# Designing a minibinder against a clostridial HxlR-family regulator

The target was an HxlR-family transcriptional regulator from an unclassified Clostridium.

Target sequence: MDDSNKECNSKNGMGCPVKNTLDIIGGKWKPYIIRILMINEVVRYNELKRQVDGITDMMLSQSLKELEQDNIIKRTQYNVIPPRVEYSLTERGKELSSVMSELSKWGRTQE

Starting binder: SSPAAREFIRKFAYATLESGRRADYEEALRAGREALAQTKDPMLRRILRAAIRLLEEFIRDAQ

Folding the sequences together gives this model.
Amino acid sequence: MDDSNKECNSKNGMGCPVKNTLDIIGGKWKPYIIRILMINEVVRYNELKRQVDGITDMMLSQSLKELEQDNIIKRTQYNVIPPRVEYSLTERGKELSSVMSELSKWGRTQE
Amino acid sequence: SSPAAREFIRKFAYATLESGRRADYEEALRAGREALAQTKDPMLRRILRAAIRLLEEFIRDAQ
Repeated sequence: MDDSNKECNSKNGMGCPVKNTLDIIGGKWKPYIIRILMINEVVRYNELKRQVDGITDMMLSQSLKELEQDNIIKRTQYNVIPPRVEYSLTERGKELSSVMSELSKWGRTQE
Repeated sequence: SSPAAREFIRKFAYATLESGRRADYEEALRAGREALAQTKDPMLRRILRAAIRLLEEFIRDAQ
């Protein structure tokens, strides 16, 4: 028996006992990263790592690289000391997040 | 329920959030067009069209 039961205790619209479409795709780290960036607009690397429970540096770096390659996120480096790197959604990333949110809402009303 | 719309949602999220491969974008696009053809709800049709436009952009950029 495992009291850390992973049944849907989340109260946001995506984590209920009814699996939404994003969850059933075998979501890796990217949906969580996109959600964090949608909510917080601009986030530093270490903050992303802290907010995505269980992610390692390797997993986070790979996910960010892939999202950047697909023009879903933008990486901004500021020439300050020490250097600051921030991530944000591109316009495509915002549209993708909006479309996925709308699809998730629709999926819940159909179940 | 709409099985075509559910299938599209799965393919759309897989292509855009996991795979990034052209073939998967194209498969999602096919599924999206099929779902649109079966859907009468104006709100869902608008969402599907937006998703289809995004897939076309991803396909244009993919190899």

All structures and binding outcomes described here came from a structure prediction model, and none was measured in an experiment.

## The surface around the target's V99 and L103

The first variant, F12→H, was predicted to bind far worse than the starting design. On binder helix 1, F12 had rested against the target's L96, V99, M100 and L103, and with histidine there the model found no reliable pose. A smaller, polar ring was probably a poor match for such a hydrophobic surface.

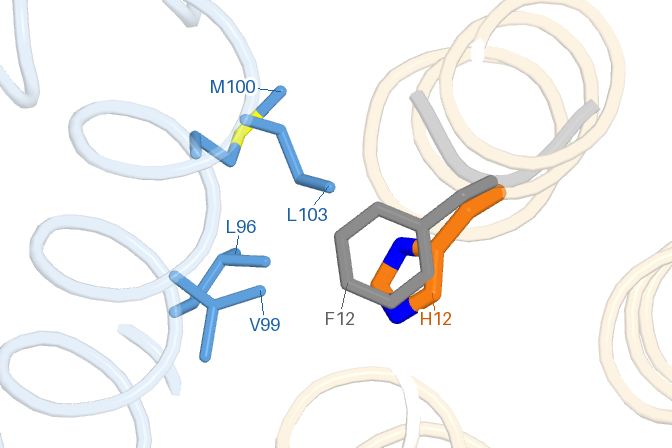
F12→H laid onto the parent's pose near target L96, V99, M100 and L103, with the old side chain gray, the new one orange and target residues blue. The close-ups each come from a single predicted structure, whose polar contacts are dashed; the text counts only contacts that most of the models share.

I47→H, on helix 3, left the prediction essentially unchanged, and the parent was kept. Isoleucine had touched the target's E102 and L103, whereas histidine reached only E102. Lying between a charged and a hydrophobic residue, this position seemed more tolerant of polarity than position 12.

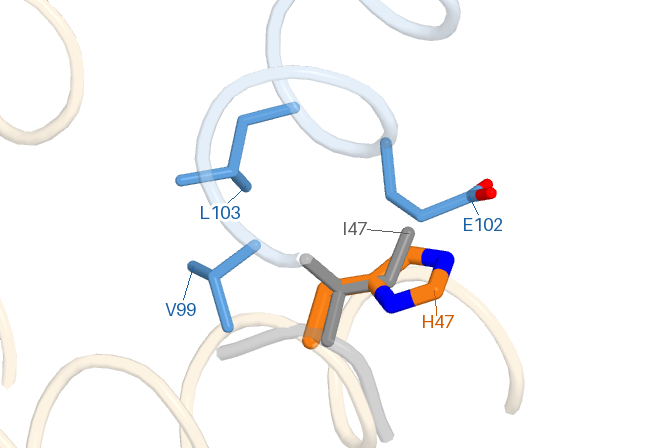
I47→H beside target V99, E102 and L103.

A13→F + E57→L came out far behind in the prediction. Binder A13 had only grazed the target's M100, while E57 had formed a salt bridge with R92 and sat near the like-charged E95. The variant could not be placed with confidence. The phenyl ring may have been too bulky, or the lost bridge may have mattered; the pair could not separate these explanations.

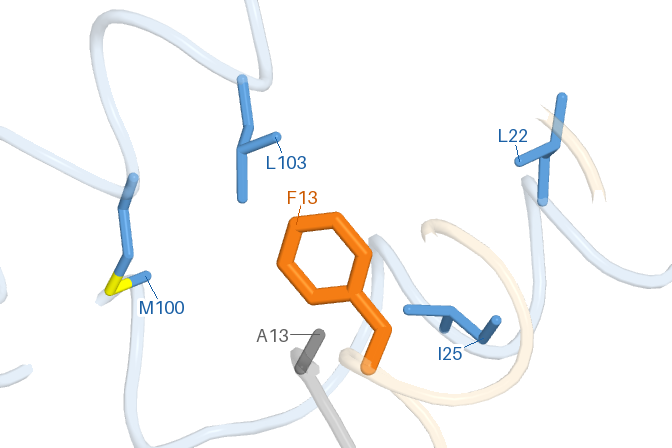
A13→F among target L22, I25, M100 and L103.

## The R92 edge and the K30 flank

With D61→F, the binder was much less likely to bind, by the model. D61, near the end of helix 3, had made a salt bridge with the target's R92, and no dependable pose remained after the substitution. Replacing a charge partner with a large hydrophobic ring plausibly unsettled this polar edge.

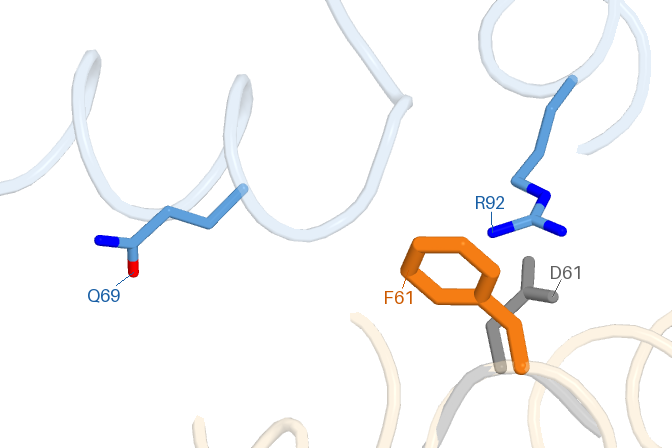
D61→F laid onto the parent's pose, near target Q69 and R92.

Y14→V + L17→W, both on helix 1, was also predicted to bind far worse. Y14 had just brushed the target's I25, and L17 had lain against P31 and M100. The model no longer settled on a complex. Tryptophan may have overfilled the leucine's space, although the loss of the tyrosine could have contributed.

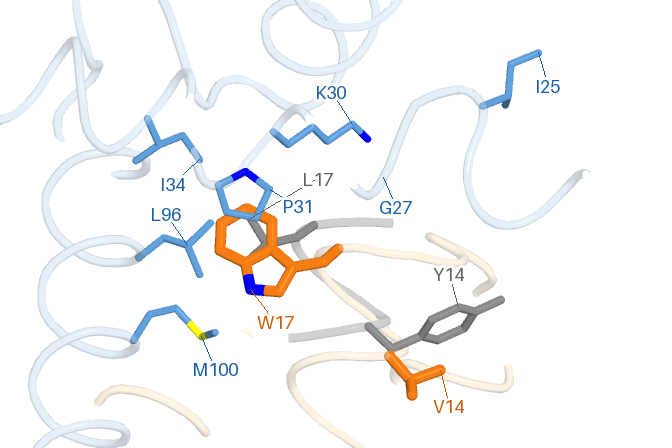
Y14→V + L17→W with target I25, K30, P31, I34, L96 and M100.

The modelled interface deteriorated with E57→D + F58→W, so the starting design remained the parent. The shorter D57 made no lasting target contact, and binder D61 also lost its salt bridge to the target's R92. Where F58 had touched I72 and R92, tryptophan lay against R92 and L96 and hydrogen-bonded to E95. Binder Y25 gained a hydrogen bond to R92, but the new contacts apparently did not make up for the lost charge pairing.

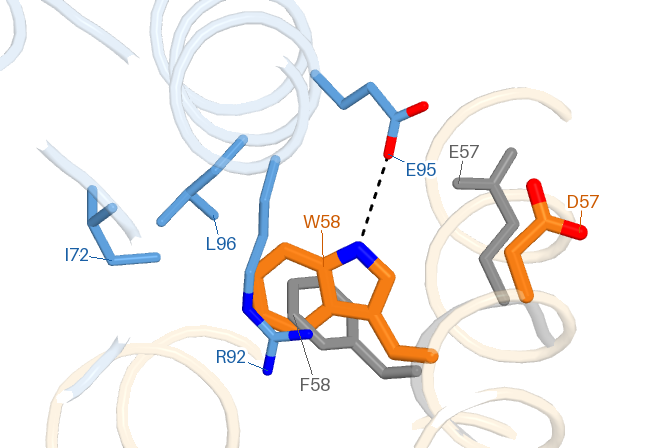
E57→D + F58→W near target I72, R92, E95 and L96, with the old binder laid onto the new pose.

## Around the target's W106

Y25→M + L44→V fell far behind the parent in the prediction, with no trustworthy pose. Y25, on helix 2, had made only glancing contact with the target's D70, and L44, on helix 3, had leaned on W106. Valine is shorter and less comfortable in a helix than leucine, which could explain the result, but so could removing the tyrosine.

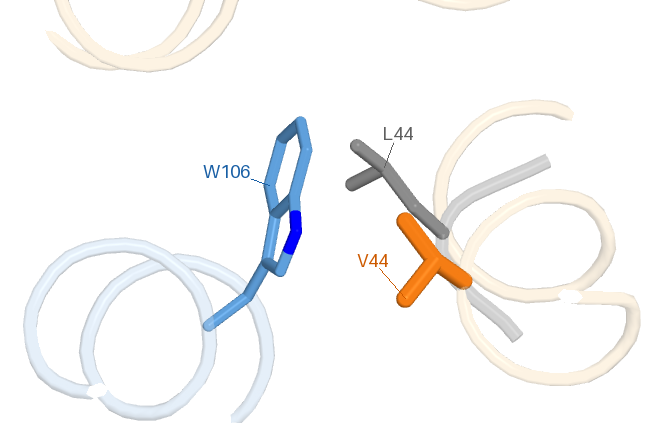
L44→V next to target W106.

For I47→R + D61→A, predicted binding dropped sharply. The parent's contacts from I47 to the target's E102 and L103, and from D61 to R92, gave way to an uncertain placement. Arginine might have paired with E102, but it also brought a charge close to L103 and K105. Since D61 had been sensitive to substitution on its own, the arginine could not be singled out.

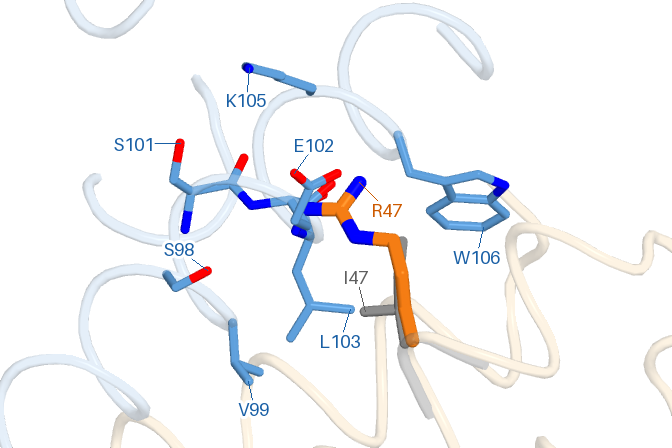
I47→R laid onto the parent's pose, near target V99, E102, L103, K105 and W106.

The single substitution I9→F made binding far less likely, by the model. On helix 1, I9 had fitted against the target's L103 and W106, and the phenylalanine variant had no convincing pose. Both side chains are hydrophobic, so the larger, flat ring probably had the wrong shape for the space.

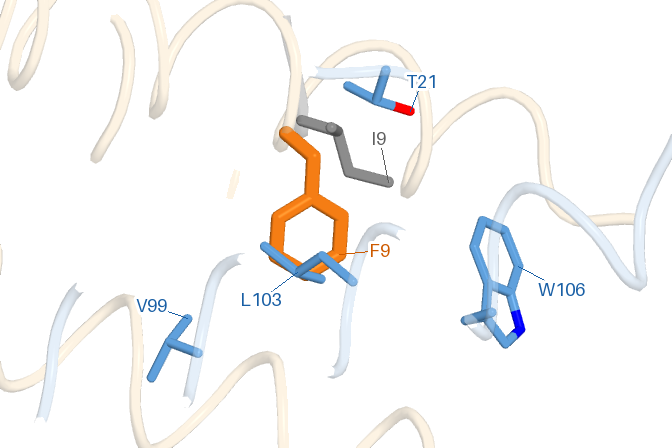
I9→F laid onto the parent's pose, among target T21, V99, L103 and W106.

## The faces of helices 1 and 3

A13→R + E57→R came out behind in the prediction. R13 only skimmed the target's P31, much as alanine had skimmed M100. Reversing the charge at binder position 57 exchanged the salt bridge to R92 for one to E95, and hydrogen bonds appeared from binder Y25 to R92 and from binder D41 to W106. These contacts did not account for the decline, though an arginine near hydrophobic M100 may have been costly.

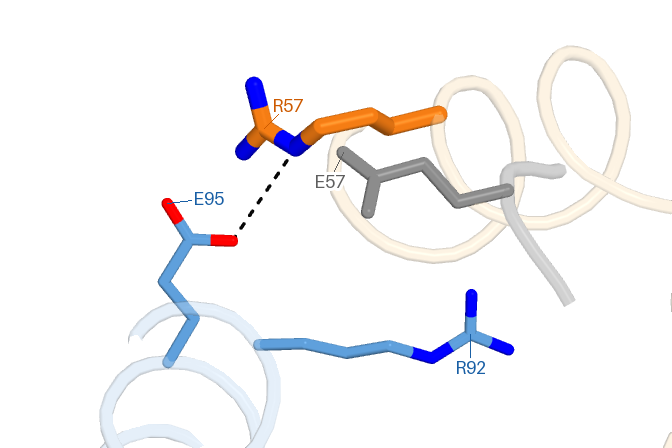
E57→R with target R92 and E95.

The model rated F8→Q + E18→D much less likely to bind and could not dock it reliably. Both helix 1 residues had been marginal contacts, F8 with the target's L103 and E18 with K28 and K30. Such light contacts did little to explain so large an effect. Aspartate's low helix propensity or the loss of the aromatic ring may have disturbed the binder itself.

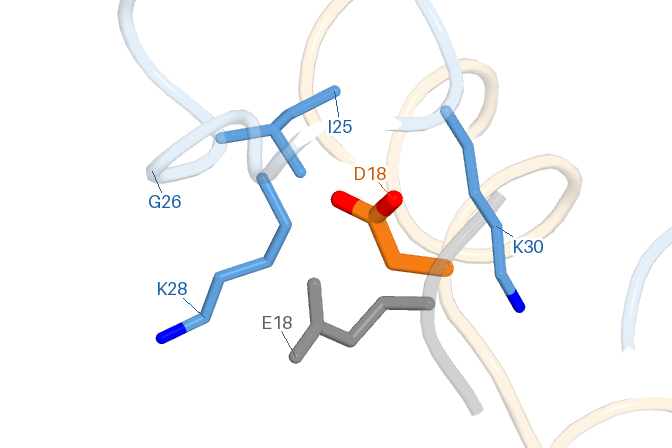
E18→D laid onto the parent's pose, near target I25, G26, K28 and K30.

A35→L + F58→W was predicted to bind better and became the new parent. Position 35, on helix 2, had no persistent target contact before or after. W58 kept the contact with the target's R92 and exchanged I72 for L96. Binder L17 also reached L96 and E18 formed a salt bridge with K30, while L54 lost V99 and E57 lost its bridge to R92.

That bridge was therefore dispensable here. The broad indole plausibly suited the junction of R92 and L96, but it had also been present in a variant that fell behind, and L35 may have helped through the binder's own packing.

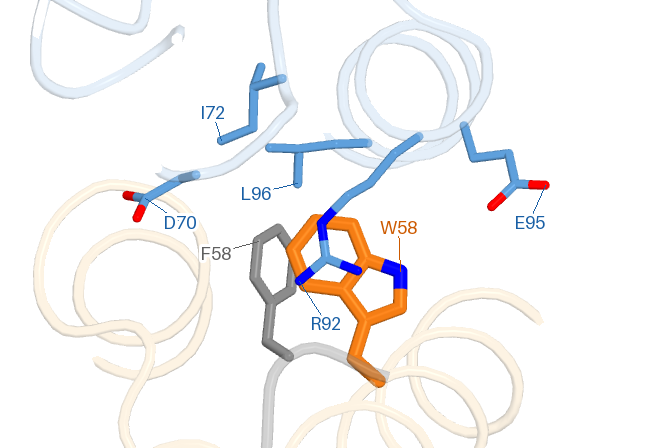
F58→W with target D70, I72, R92, E95 and L96.

The modelled interface improved again with A13→L, which was carried forward. Alanine had scarcely reached the target's M100, whereas leucine nestled against L22, I25 and M100. This gain belonged to one substitution, and most likely came from filling a hydrophobic gap. Phenylalanine and arginine may have been too bulky or too polar for it, though each had been tried alongside a change at position 57 in an earlier parent.

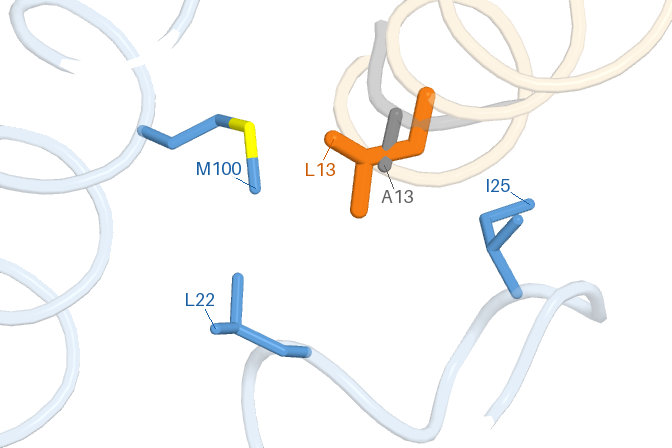
A13→L against target L22, I25 and M100.

## The rims of the interface

K11→W + L44→E was predicted to bind worse and was not kept. Binder position 11 stayed clear of the target with either side chain. E44 retained the leucine's contact with the target's W106 and added a hydrogen bond to it, while binder L48 gained W106 and L54 regained V99. However, binder D41 lost its own hydrogen bond to W106, M43 lost K105 and S1 lost Q110. The new bond may merely have replaced an existing one, at the price of putting a charge against the indole.

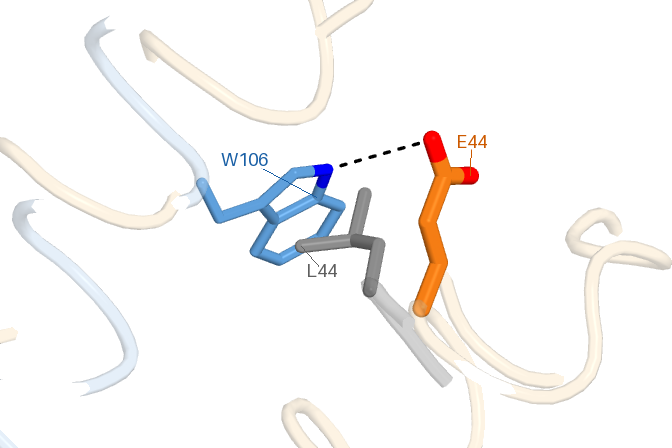
L44→E beside target W106.

E18→L + L54→M came out ahead in the prediction and became the parent. Binder E18 had bridged to the target's K30 but also lay near the like-charged E66; leucine instead settled against I25 and G26. M54 touched E95 and L96 just as L54 had. Binder L13 gained V18, L17 gained K30 and W58 gained I72, while S1 lost Q110. The contacts pointed toward position 18, where hydrophobic packing replaced mixed electrostatics, but a contribution from methionine could not be excluded.

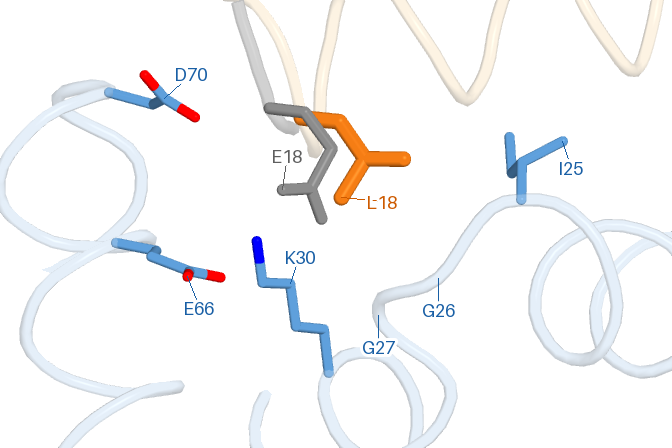
E18→L near target I25, G26, K30 and E66.

With Y25→L + L44→R, the modelled interface deteriorated, and the parent stood. Binder Y25 had by now been hydrogen-bonding to the target's R92, which leucine could not do. R44 kept contact with W106 and added a hydrogen bond to T109 and a salt bridge to E111. The pose shifted, however: binder S1 picked up W106 and G107, while R10 lost T21 and I25, and L13 lost V18. Gains at the rim seemed to come at the expense of helix 1 packing.

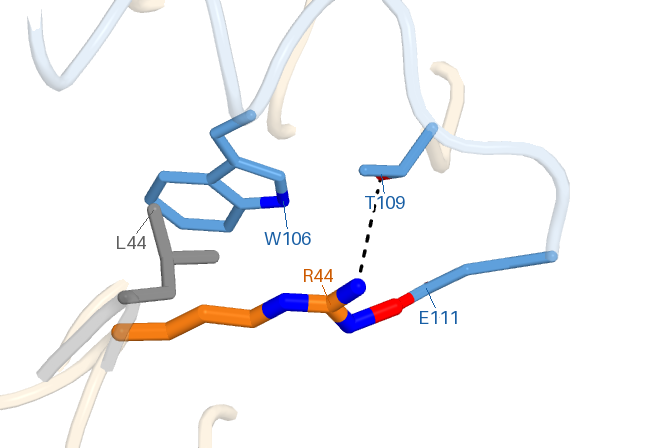
L44→R with target W106, T109 and E111, with the old binder laid onto the new pose.

L17→F + A51→L was far less likely to bind, by the model, and was discarded. Binder L17 had contacted the target's L22, K30 and L96, with a backbone hydrogen bond to K30, while A51 on helix 3 had only brushed V99. No credible pose survived. Both substitutions added bulk, and either could have held the surfaces apart.

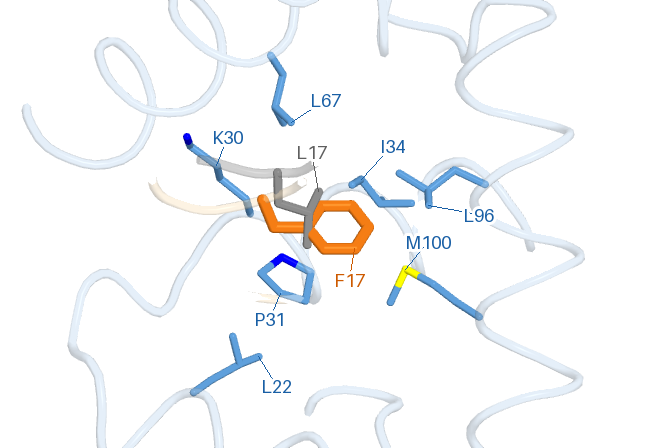
L17→F among target L22, K30, P31, I34, L96 and M100.

## What the target wants from a binder

The best design carried A13→L + E18→L + A35→L + L54→M + F58→W. It had a confidently modelled interface and was predicted to bind far better than the starting design.

Final binder: SSPAAREFIRKFLYATLLSGRRADYEEALRAGRELLAQTKDPMLRRILRAAIRMLEEWIRDAQ

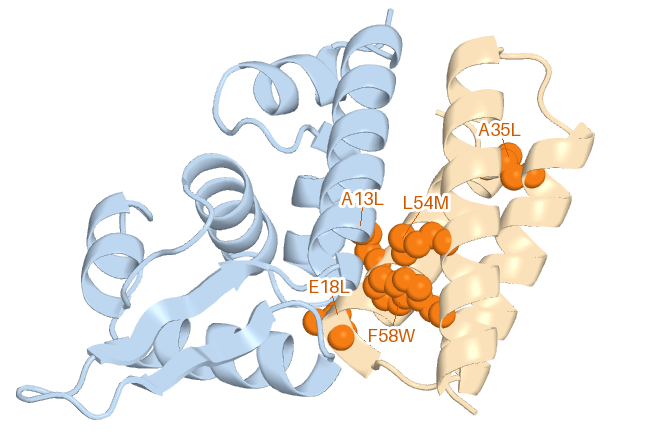
The whole final complex, with the target pale blue, the binder pale orange and the side chains that differ from the start as orange spheres.

The predictions favored a closely fitted hydrophobic face on binder helix 1. That meant isoleucine at 9 against the target's P17 and L103, phenylalanine at 12 against L96 and V99, and leucine at 13 among V18, T21, L22 and M100. Leucines at 17 and 18 extended this face toward K30 and I25. Size seemed to matter as much as hydrophobicity, since every variant with an aromatic ring at 9, 13 or 17 fared poorly, although only position 9 was tested alone.

On binder helix 3, the favored arrangement had leucine at 44 against the target's W106, isoleucine or histidine at 47 by E102, and methionine at 54 and tryptophan at 58 by E95 and L96. Polar contacts lined the edges, with binder Y25 bonding to R92, D41 to W106 and R46 to E102. Binder D61 was worth retaining, as both variants that replaced it fell far behind, even though its salt bridge was not among the final contacts.

The predictions argued against histidine at binder position 12 and, less firmly because the substitutions came in pairs, against a shorter or charged side chain at 44. New salt bridges and hydrogen bonds at the rim did not guarantee a better prediction. The clearest gain came from filling a hydrophobic gap with a side chain of moderate size.